# Mutating a minibinder against a LysR substrate-binding domain

A phenylalanine on a strand of the target marks this site, with leucine and methionine side chains from separate parts of the starting binder gathered around it. The target is a LysR substrate-binding domain-containing protein from Pseudomonadota, and the binder is a mostly helical miniprotein of 65 residues.

Target sequence: MRCYLLGVGCGGIRLGESLAEHMVAVPITPMLEMVVVGSPEYFKRHELPGTPADLVHHNCLSYRNTTSGAIYHWEFSSPEIEGHTFVVEPQGTLTTNDDDGMIRAALQGLGLIQHMDFALHSHLNEGLLVRVLRSWSKPFPGFYLYVPTREQMPAKVRALMDFLLEKRAQVDTGPKG

Starting binder: MSFLEAAAELALKAAKTDLTERQKRYLKKYMRDLLEQFIERFPDDDDDEEDPEKAMELVDEILNQ

Predicted complex (target, then binder):
């Protein structure tokens, strides 16, 4: 593999060429976040949770991993202690292996869900779902594409990169709830 | 290796550090949806290298590392 394609382990190059023999790390996904949401209709009958501990008073819809059979726990990051994360086992009336069905149930006011924000973008923008516990999550990076410079990039890889960046930009301009 | 497989491997090397299993699942779904859209929008006469299922097998392997 060419040293310029990797950019790592080759050390510095002192030739001063701006055609930079370096690899470029291009983020191809938006910043991602696991968010807790419910519909305005659900919140007509339930108080907003202030902390994850308040979830014991809510109907929390669960996703079951088809392969392991385990219920995905809800993931949280402490707003007060940097780097401190924890999970809560959701308790509620629905357990499903259908992500779209879980979102539809939340839209109908059945309960709360935790889900990746990009899948909820339009619902949050239109006010059909309302985000809660905002302080209890942190965005994280997704995938990067590590490629040679644009001049050395194969045309098919460039087309894929441009497509992924177009799609990332569409998500990045959406509301965050 | 197809460029889809190469691109998936390169991208995932940057993202694998501390993702939970649930985060990996949703990232995989995001990538699968986009790869399928890309292949439909930019059909290629190449042989089997642009199969989304083949590229997603590589993504699955990387995410399960």
């Amino acid at each position: 593999m060419r040293c310029y394609l990797l950019g790592v382990g080759c050390g510095g190059i002192r030739l001063g060429e701006s055609l930079a023999e370096h690899m470029v790390a291009v983020p191809i996904t938006p910043m991602l976040e696991m968010v807790v949401v419910g519909s305005p209709e659900y919140f007509k009958r339930h108080e907003l949770p202030g902390t994850p501990a308040d979830l014991v008073h809510h109907n929390c819809l669960s996703y079951r991993n088809t392969t392991s059979g385990a219920i995905y726990h809800w993931e949280f990051s402490s707003p007060e202690i940097e780097g401190h994360t924890f999970v809560v086992e959701p308790q509620g009336t629905l357990t499903t292996n259908d992500d779209d069905g879980m979102i539809r149930a939340a839209l109908q006011g059945l309960g709360l869900i935790q889900h990746m924000d990009f899948a909820l973008h339009s619902h949050l923008n239109e006010g059909l779902l309302v985000r809660v516990l905002r302080s209890w999550s942190k965005p994280f990076p997704g995938f990067y594409l590590y490629v040679p410079t644009r001049e050395q990039m194969p045309a098919k890889v460039r087309a894929l990169m441009d497509f992924l960046l177009e799609k990332r930009a569409q998500v990045d301009t959406g509301p965050k709830g | 290796m197809s460029f889809l497989e190469a691109a998936a491997e390169l991208a995932l090397k940057a993202a694998k550090t501390d993702l939970t299993e649930r985060q990996k699942r949703y990232l995989k779904k995001y990538m699968r949806d986009l790869l399928e859209q890309f292949i439909e929008r930019f059909p290629d006469d190449d042989d089997d290298e642009e199969d989304p299922e083949k590229a997603m097998e590589l993504v699955d392997e990387i995410l399960n590392q």

All structures here are predictions, and every outcome is computed from their interfaces rather than measured.

## Round 1: L10F, L12W, Y26M

With L10F, L12W and Y26M, the binder scores about level with the starting design, which is retained. In its first helix, Phe10 reaches beyond target Tyr146 to Val147, Pro148, Pro154 and Val157, while strand position 12 trades target Phe143 for Leu145. In the second helix, Met26 keeps target Met34 and Met116 but gives up His115 and the tyrosine's hydrogen bond to Asp99. Gains and losses may cancel.

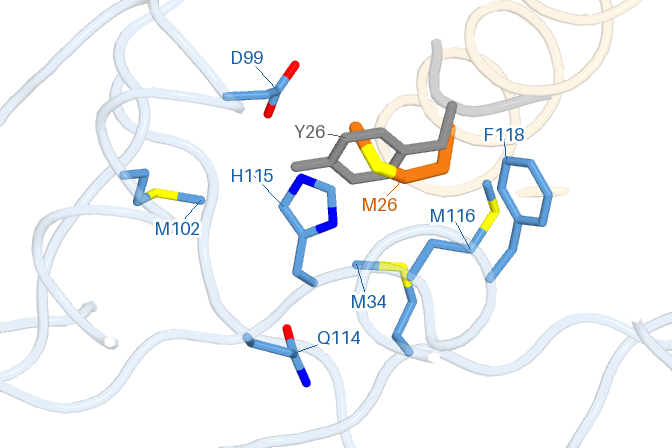
Y26M near target Met34, Asp99 and Met116, with the old side chain gray, the new one orange and target residues blue. Dashes in these pictures mark polar contacts in a single prediction; the text follows the consensus of the predictions, so the two can differ.

## Round 2: K13R, A15G

The binder carrying K13R and A15G is predicted to bind better, and both mutations are carried forward. Lys13 in the binder's strand has no steady contact, and Ala15 in the following loop only grazes target Gly142. After a shift in pose, Arg13 and Gly15 form backbone hydrogen bonds with target Tyr146 and Tyr144, respectively. Glycine's flexibility may ease this strand-like pairing, although neither mutation is tested alone.

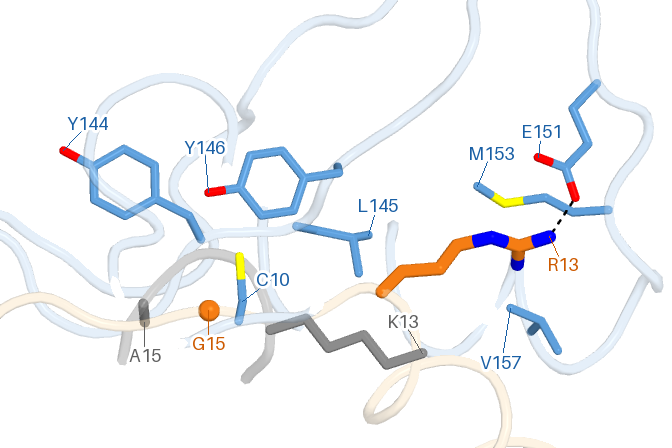
K13R and A15G beside target Tyr144, Leu145 and Tyr146, with the old binder laid onto the new pose.

## Round 3: L10I, R22K, F38L

Together, L10I, R22K and F38L score below the best design so far and are dropped. In the second helix, Lys22 keeps a hydrogen bond to target Gln114 but lacks those that arginine's broader head group makes to the backbone of His73 and Gln114. Binder Leu38 loses target Ala159, and Ile10 leaves target Leu160 for other hydrophobic neighbours. The pose also shifts, breaking the bond from binder Arg13 to target Tyr146.

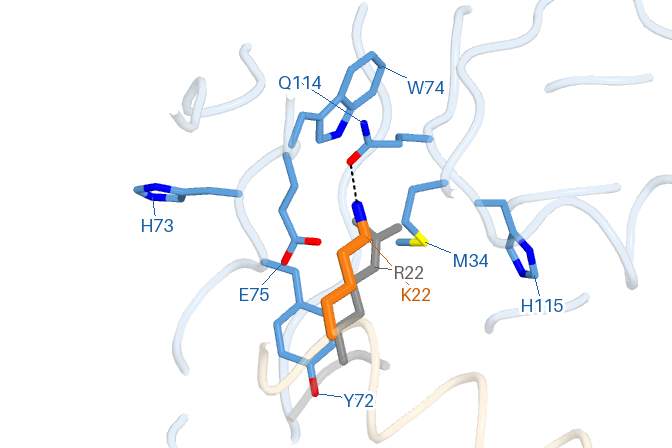
R22K among target Tyr72, His73, Glu75 and Gln114.

## Round 4: A14V, Q23R, Y26L

A variant with A14V, Q23R and Y26L is predicted to bind worse and is set aside. Val14 in the strand gains contact with target Phe143, and Arg23 in the second helix turns a hydrogen bond with target Glu75 into a salt bridge. Leu26 keeps the tyrosine's packing partners but cannot hydrogen-bond to target Asp99. Nearby, binder Arg22 abandons target Met34 and Gln114 for Tyr63 and Asp99, so the cost is hard to locate.

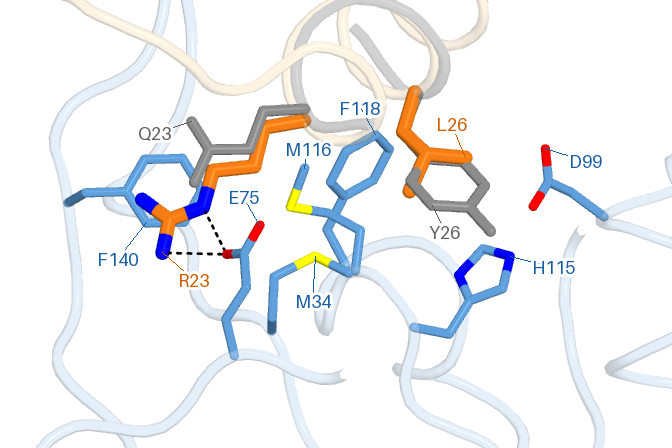
Y26L and Q23R with target Glu75, Asp99, Met116 and Phe140.

## Round 5: Q23E, L63F

The pair Q23E and L63F scores below the best design so far. Glu23 adds packing against target Met34 and Met116 but loses the hydrogen bond to Glu75, whose like charge may repel it. In the third helix, Phe63 meets target Phe143 just as leucine does. The binder shifts, and its Arg13 no longer pairs with target Tyr146.

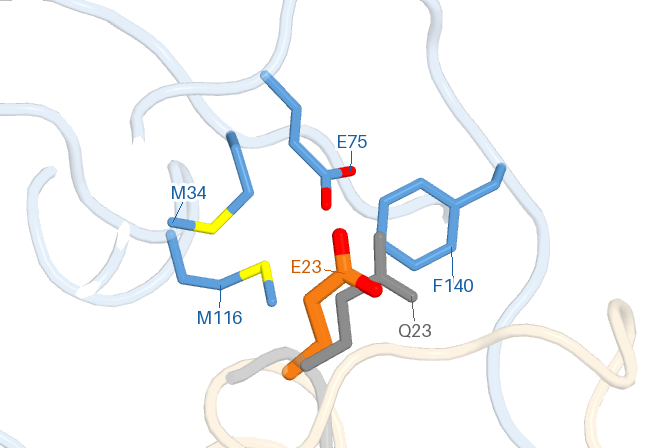
Q23E near target Met34, Glu75, Met116 and Phe140.

## Round 6: Q23R

With Q23R alone, the binder is predicted to bind worse, so Gln23 stays. Arginine keeps the contact with target Phe140 and forms a salt bridge with Glu75. Elsewhere, however, binder Glu9, Arg13 and Lys16 lose target Val157, Tyr146 and Phe143, respectively. In this background, an attractive local charge pair apparently fails to repay the more distant losses.

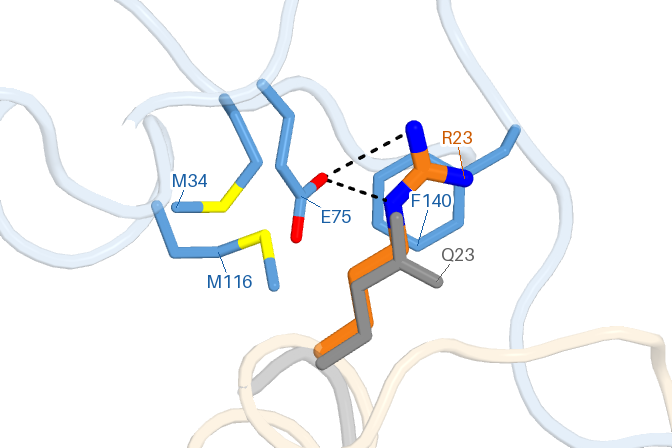
Q23R beside target Glu75 and Phe140.

## Round 7: A14P, G15A, K16P

The combination of A14P, G15A and K16P scores below the best design so far. Pro14 only brushes the target, the backbone bond at position 15 moves from target Tyr144 to Gly142, and position 16 moves from target Phe143 to Pro141. Binder Arg13 loses its bond to target Tyr146. Proline is rigid and has no amide hydrogen, which may suit this pairing segment poorly.

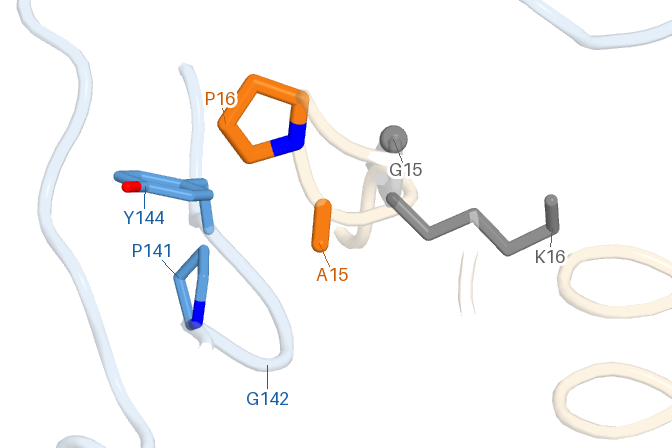
G15A and K16P with target Pro141, Gly142 and Tyr144, the old binder overlaid on the new pose.

## Round 8: A6Q, R13H, F38L

A6Q, R13H and F38L give a design that is predicted to bind worse and is not kept. In a shifted pose, His13 rests against target Tyr146, but its backbone pairs with Tyr144 instead. Gln6 in the first helix loses target Val157, as do binder Met1 and Glu9, and Leu38 again falls short of target Ala159. Thinner coverage of this target helix may contribute.

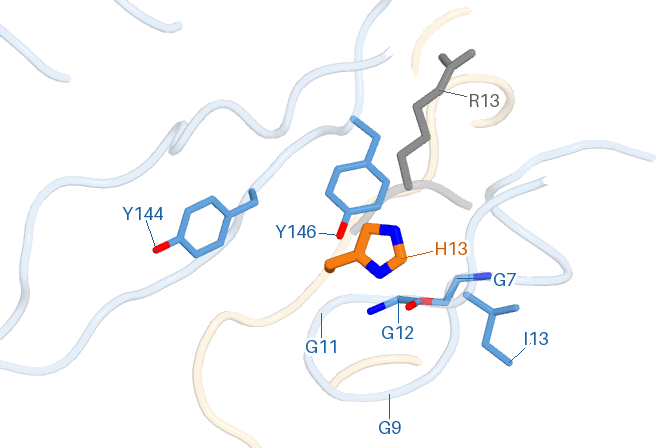
R13H near target Tyr144 and Tyr146, the old binder overlaid on the new pose.

## Round 9: F3L, E21Q, L27K

With F3L, E21Q and L27K, the binder scores far below the best design so far. It cannot be placed reliably on the target, so its new contacts are unknown. Before mutation, Phe3 and Glu21 make only marginal contact, whereas Leu27 in the second helix lies against target Thr29, Gly142 and Phe143. A charge in that largely nonpolar spot is the likeliest cause, though it is not isolated.

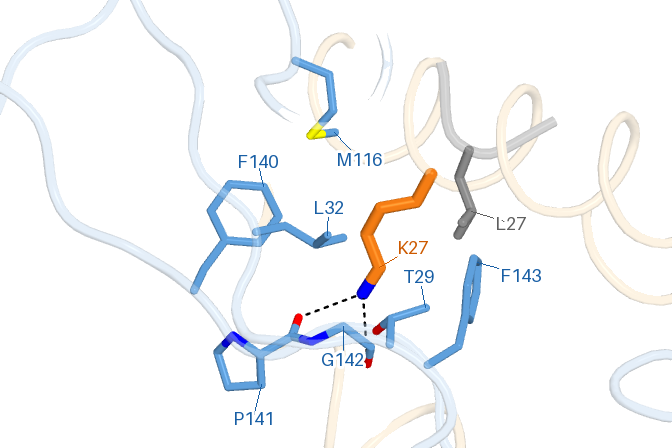
L27K with target Thr29, Leu32, Gly142 and Phe143.

## Round 10: A7V, K16A, D45E

The set A7V, K16A and D45E scores above the best design so far and is adopted. In the first helix, the larger Val7 packs against target Leu160, which alanine scarcely reaches. Loop position 16 exchanges target Phe143 for Pro141, and position 45 has no steady contact in either form. As the pose shifts, binder Phe3 settles onto target Lys156, Val157 and Leu160 while binder Met1 withdraws. Better hydrophobic packing there is a plausible explanation.

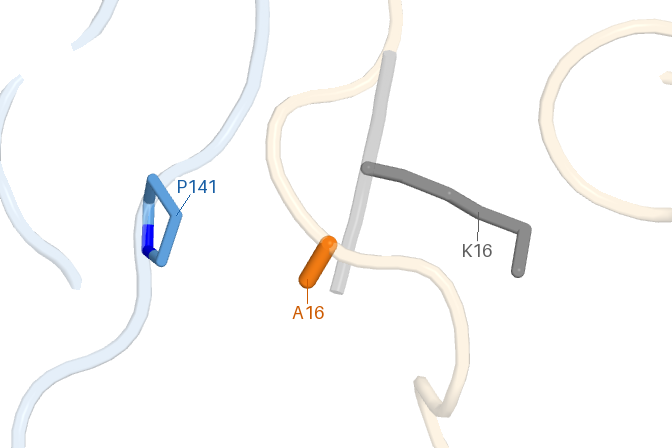
K16A beside target Pro141, with the old binder laid onto the new pose.

## Round 11: R25L, F38V, D44Y

After R25L, F38V and D44Y, the binder is predicted to bind worse, and none is retained. Each removes an interaction. In the second helix, Leu25 cannot hydrogen-bond to target Tyr63, and the small Val38 loses target Ala159. In the following loop, Tyr44 forfeits the salt bridge to target Lys156 and finds no steady replacement.

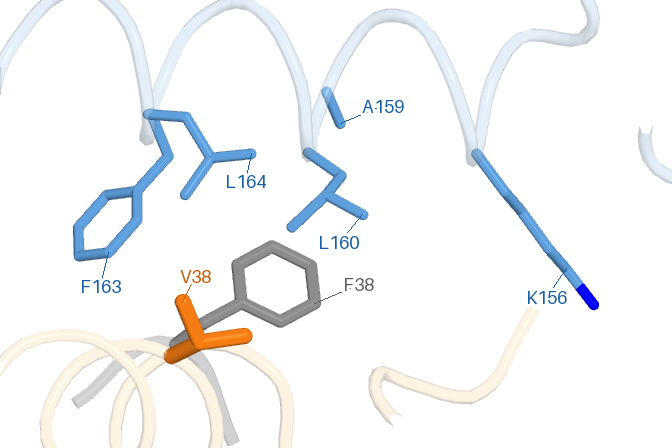
F38V facing target Ala159, Leu160 and Phe163.

## Round 12: Y26I

Y26I alone scores above the best design so far and is carried forward. Isoleucine keeps packing against target Asp99 and Met116 but loses Met34, His115, Phe118 and the hydrogen bond to Asp99. The pose shifts, with binder Met1 replacing Phe3 near target Lys156 and Val157. The tyrosine's hydrogen bond is evidently dispensable, but the local contacts do not explain the gain.

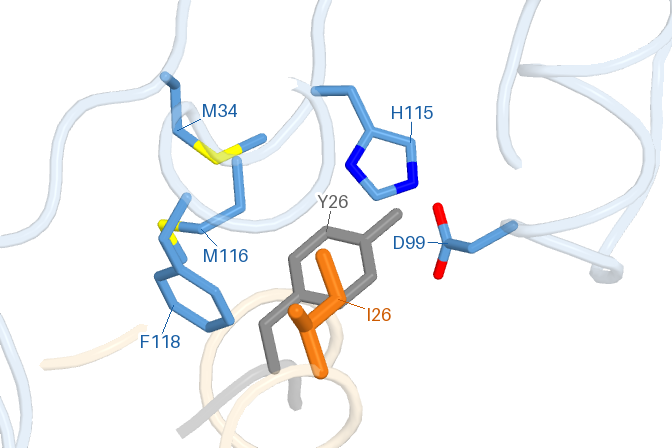
Y26I among target Met34, Asp99, His115, Met116 and Phe118.

## Round 13: A14T, L27I, L63I

The variant with A14T, L27I and L63I is predicted to bind far worse and is discarded. Thr14 adds a hydrogen bond to the backbone of target Gly142, and both it and binder Ile63 gain target Phe143. Ile27 picks up target Met116 but loses Thr29, Phe118 and Gly142, and in the shifted pose binder Leu10 leaves target Leu160. All the new side chains branch next to the backbone, which may distort the fit, although the contacts do not account for so large a drop.

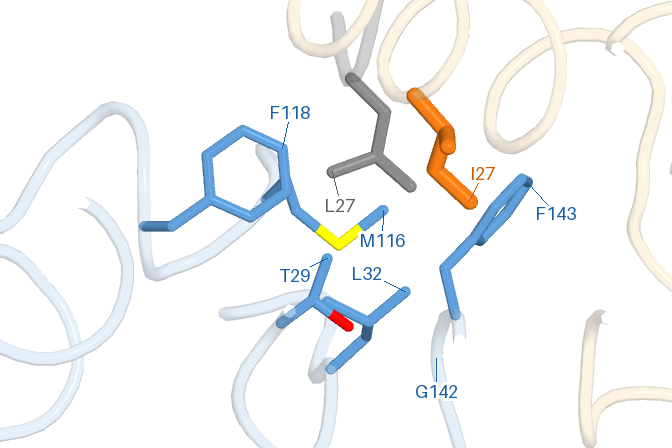
L27I with target Thr29, Leu32, Met116, Phe118 and Phe143.

## Round 14: A11N, Q23R, I62A

With A11N, Q23R and I62A, the binder is predicted to bind better and becomes the best design so far. Loop position 11, previously almost out of contact, now hydrogen-bonds to the backbone of target Tyr146, as does binder Leu10. The pairing slides, so that binder Arg13 meets target Tyr144 and binder Gly15 meets target Gly142. In the third helix, Ala62 gives up target Tyr4.

Arg23 replaces a hydrogen bond to target Tyr72 with a salt bridge to Glu75. Since Q23R alone is unfavorable in round 6, either its effect depends on the background or its companions outweigh it.

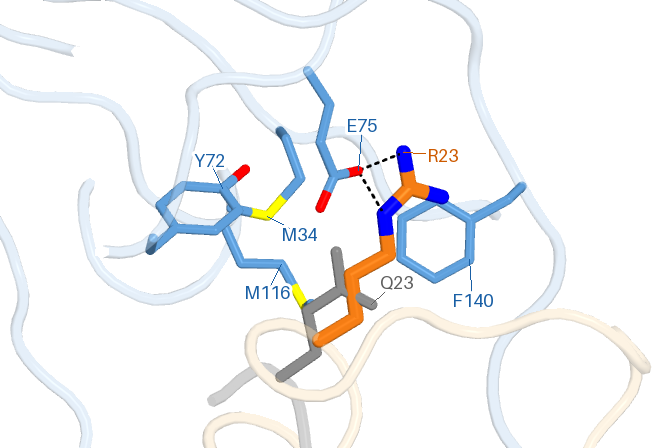
Q23R among target Met34, Tyr72, Glu75, Met116 and Phe140.

## Round 15: L27M, Y30R, I39L

L27M, Y30R and I39L leave predicted binding essentially unchanged and are not adopted. Flexible, nonpolar Met27 keeps target Phe143 while exchanging Met116 and Phe118 for Leu32 and Gly142. Along the same helix, Arg30 retains target Phe118 but loses Val171, and position 39 remains without a steady contact.

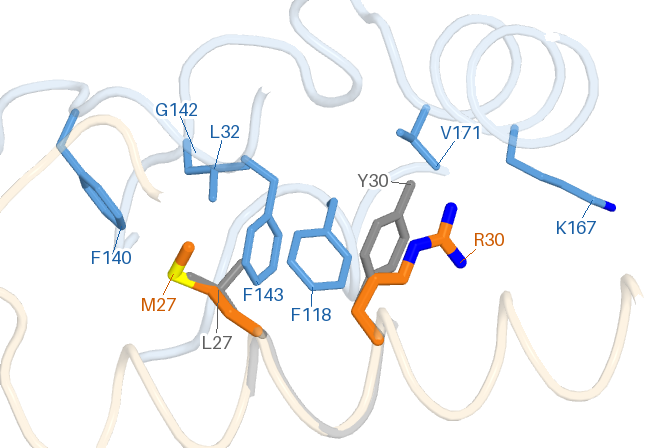
L27M and Y30R near target Leu32, Phe118, Phe143 and Val171.

## The resulting design

The best design overall comes from round 14 and carries A7V, A11N, K13R, A15G, K16A, Q23R, Y26I, D45E and I62A. It scores far above the starting binder, and its interface is predicted with confidence.

Final binder: MSFLEAVAELNLRAGATDLTERRKRILKKYMRDLLEQFIERFPDEDDDEEDPEKAMELVDEALNQ

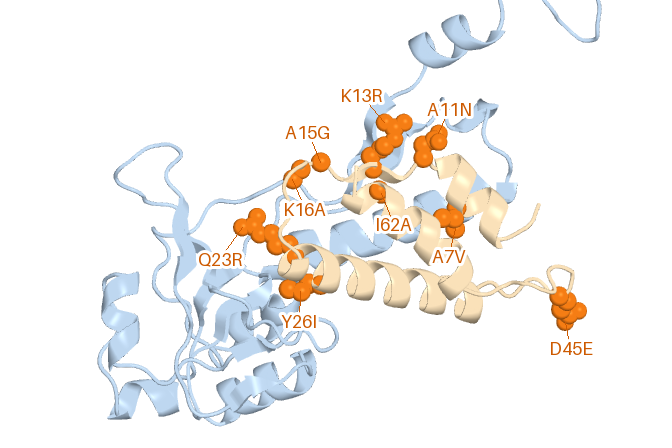
The final complex, with the target pale blue, the binder pale orange and side chains that differ from the start as orange spheres.

## What the target wants from a binder

The predictions favor backbone pairing between binder positions 10 to 15 and target Gly142, Tyr144 and Tyr146. The register can vary, but several poorer variants lose the bond to Tyr146. Asn11, Arg13 and Gly15 belong to favored combinations, whereas prolines in and beside this segment accompany a decline.

They also favor a nonpolar face on the binder's second helix. Ile26, against target Met116 and its neighbours, is the only gain traced to a single mutation. Position 27, on target Phe143, suits leucine and appears to tolerate methionine, while lysine and isoleucine occur in the combinations with the largest losses. Phe38 spans target Ala159, Leu160 and Phe163, and every variant that shrinks it scores lower, always alongside other mutations. Binder Val7 and Leu10 add hydrophobic cover on target Leu160.

Around this core, the preferred model has complementary polar groups: binder Arg22, Arg23 and Arg41 meet target Asp99, Glu75 and Glu166, binder Arg25 hydrogen-bonds to target Tyr63, and the acidic loop around binder Asp44 faces target Lys156. The predictions argue against an acid at position 23, and against adding a salt bridge at the expense of backbone pairing.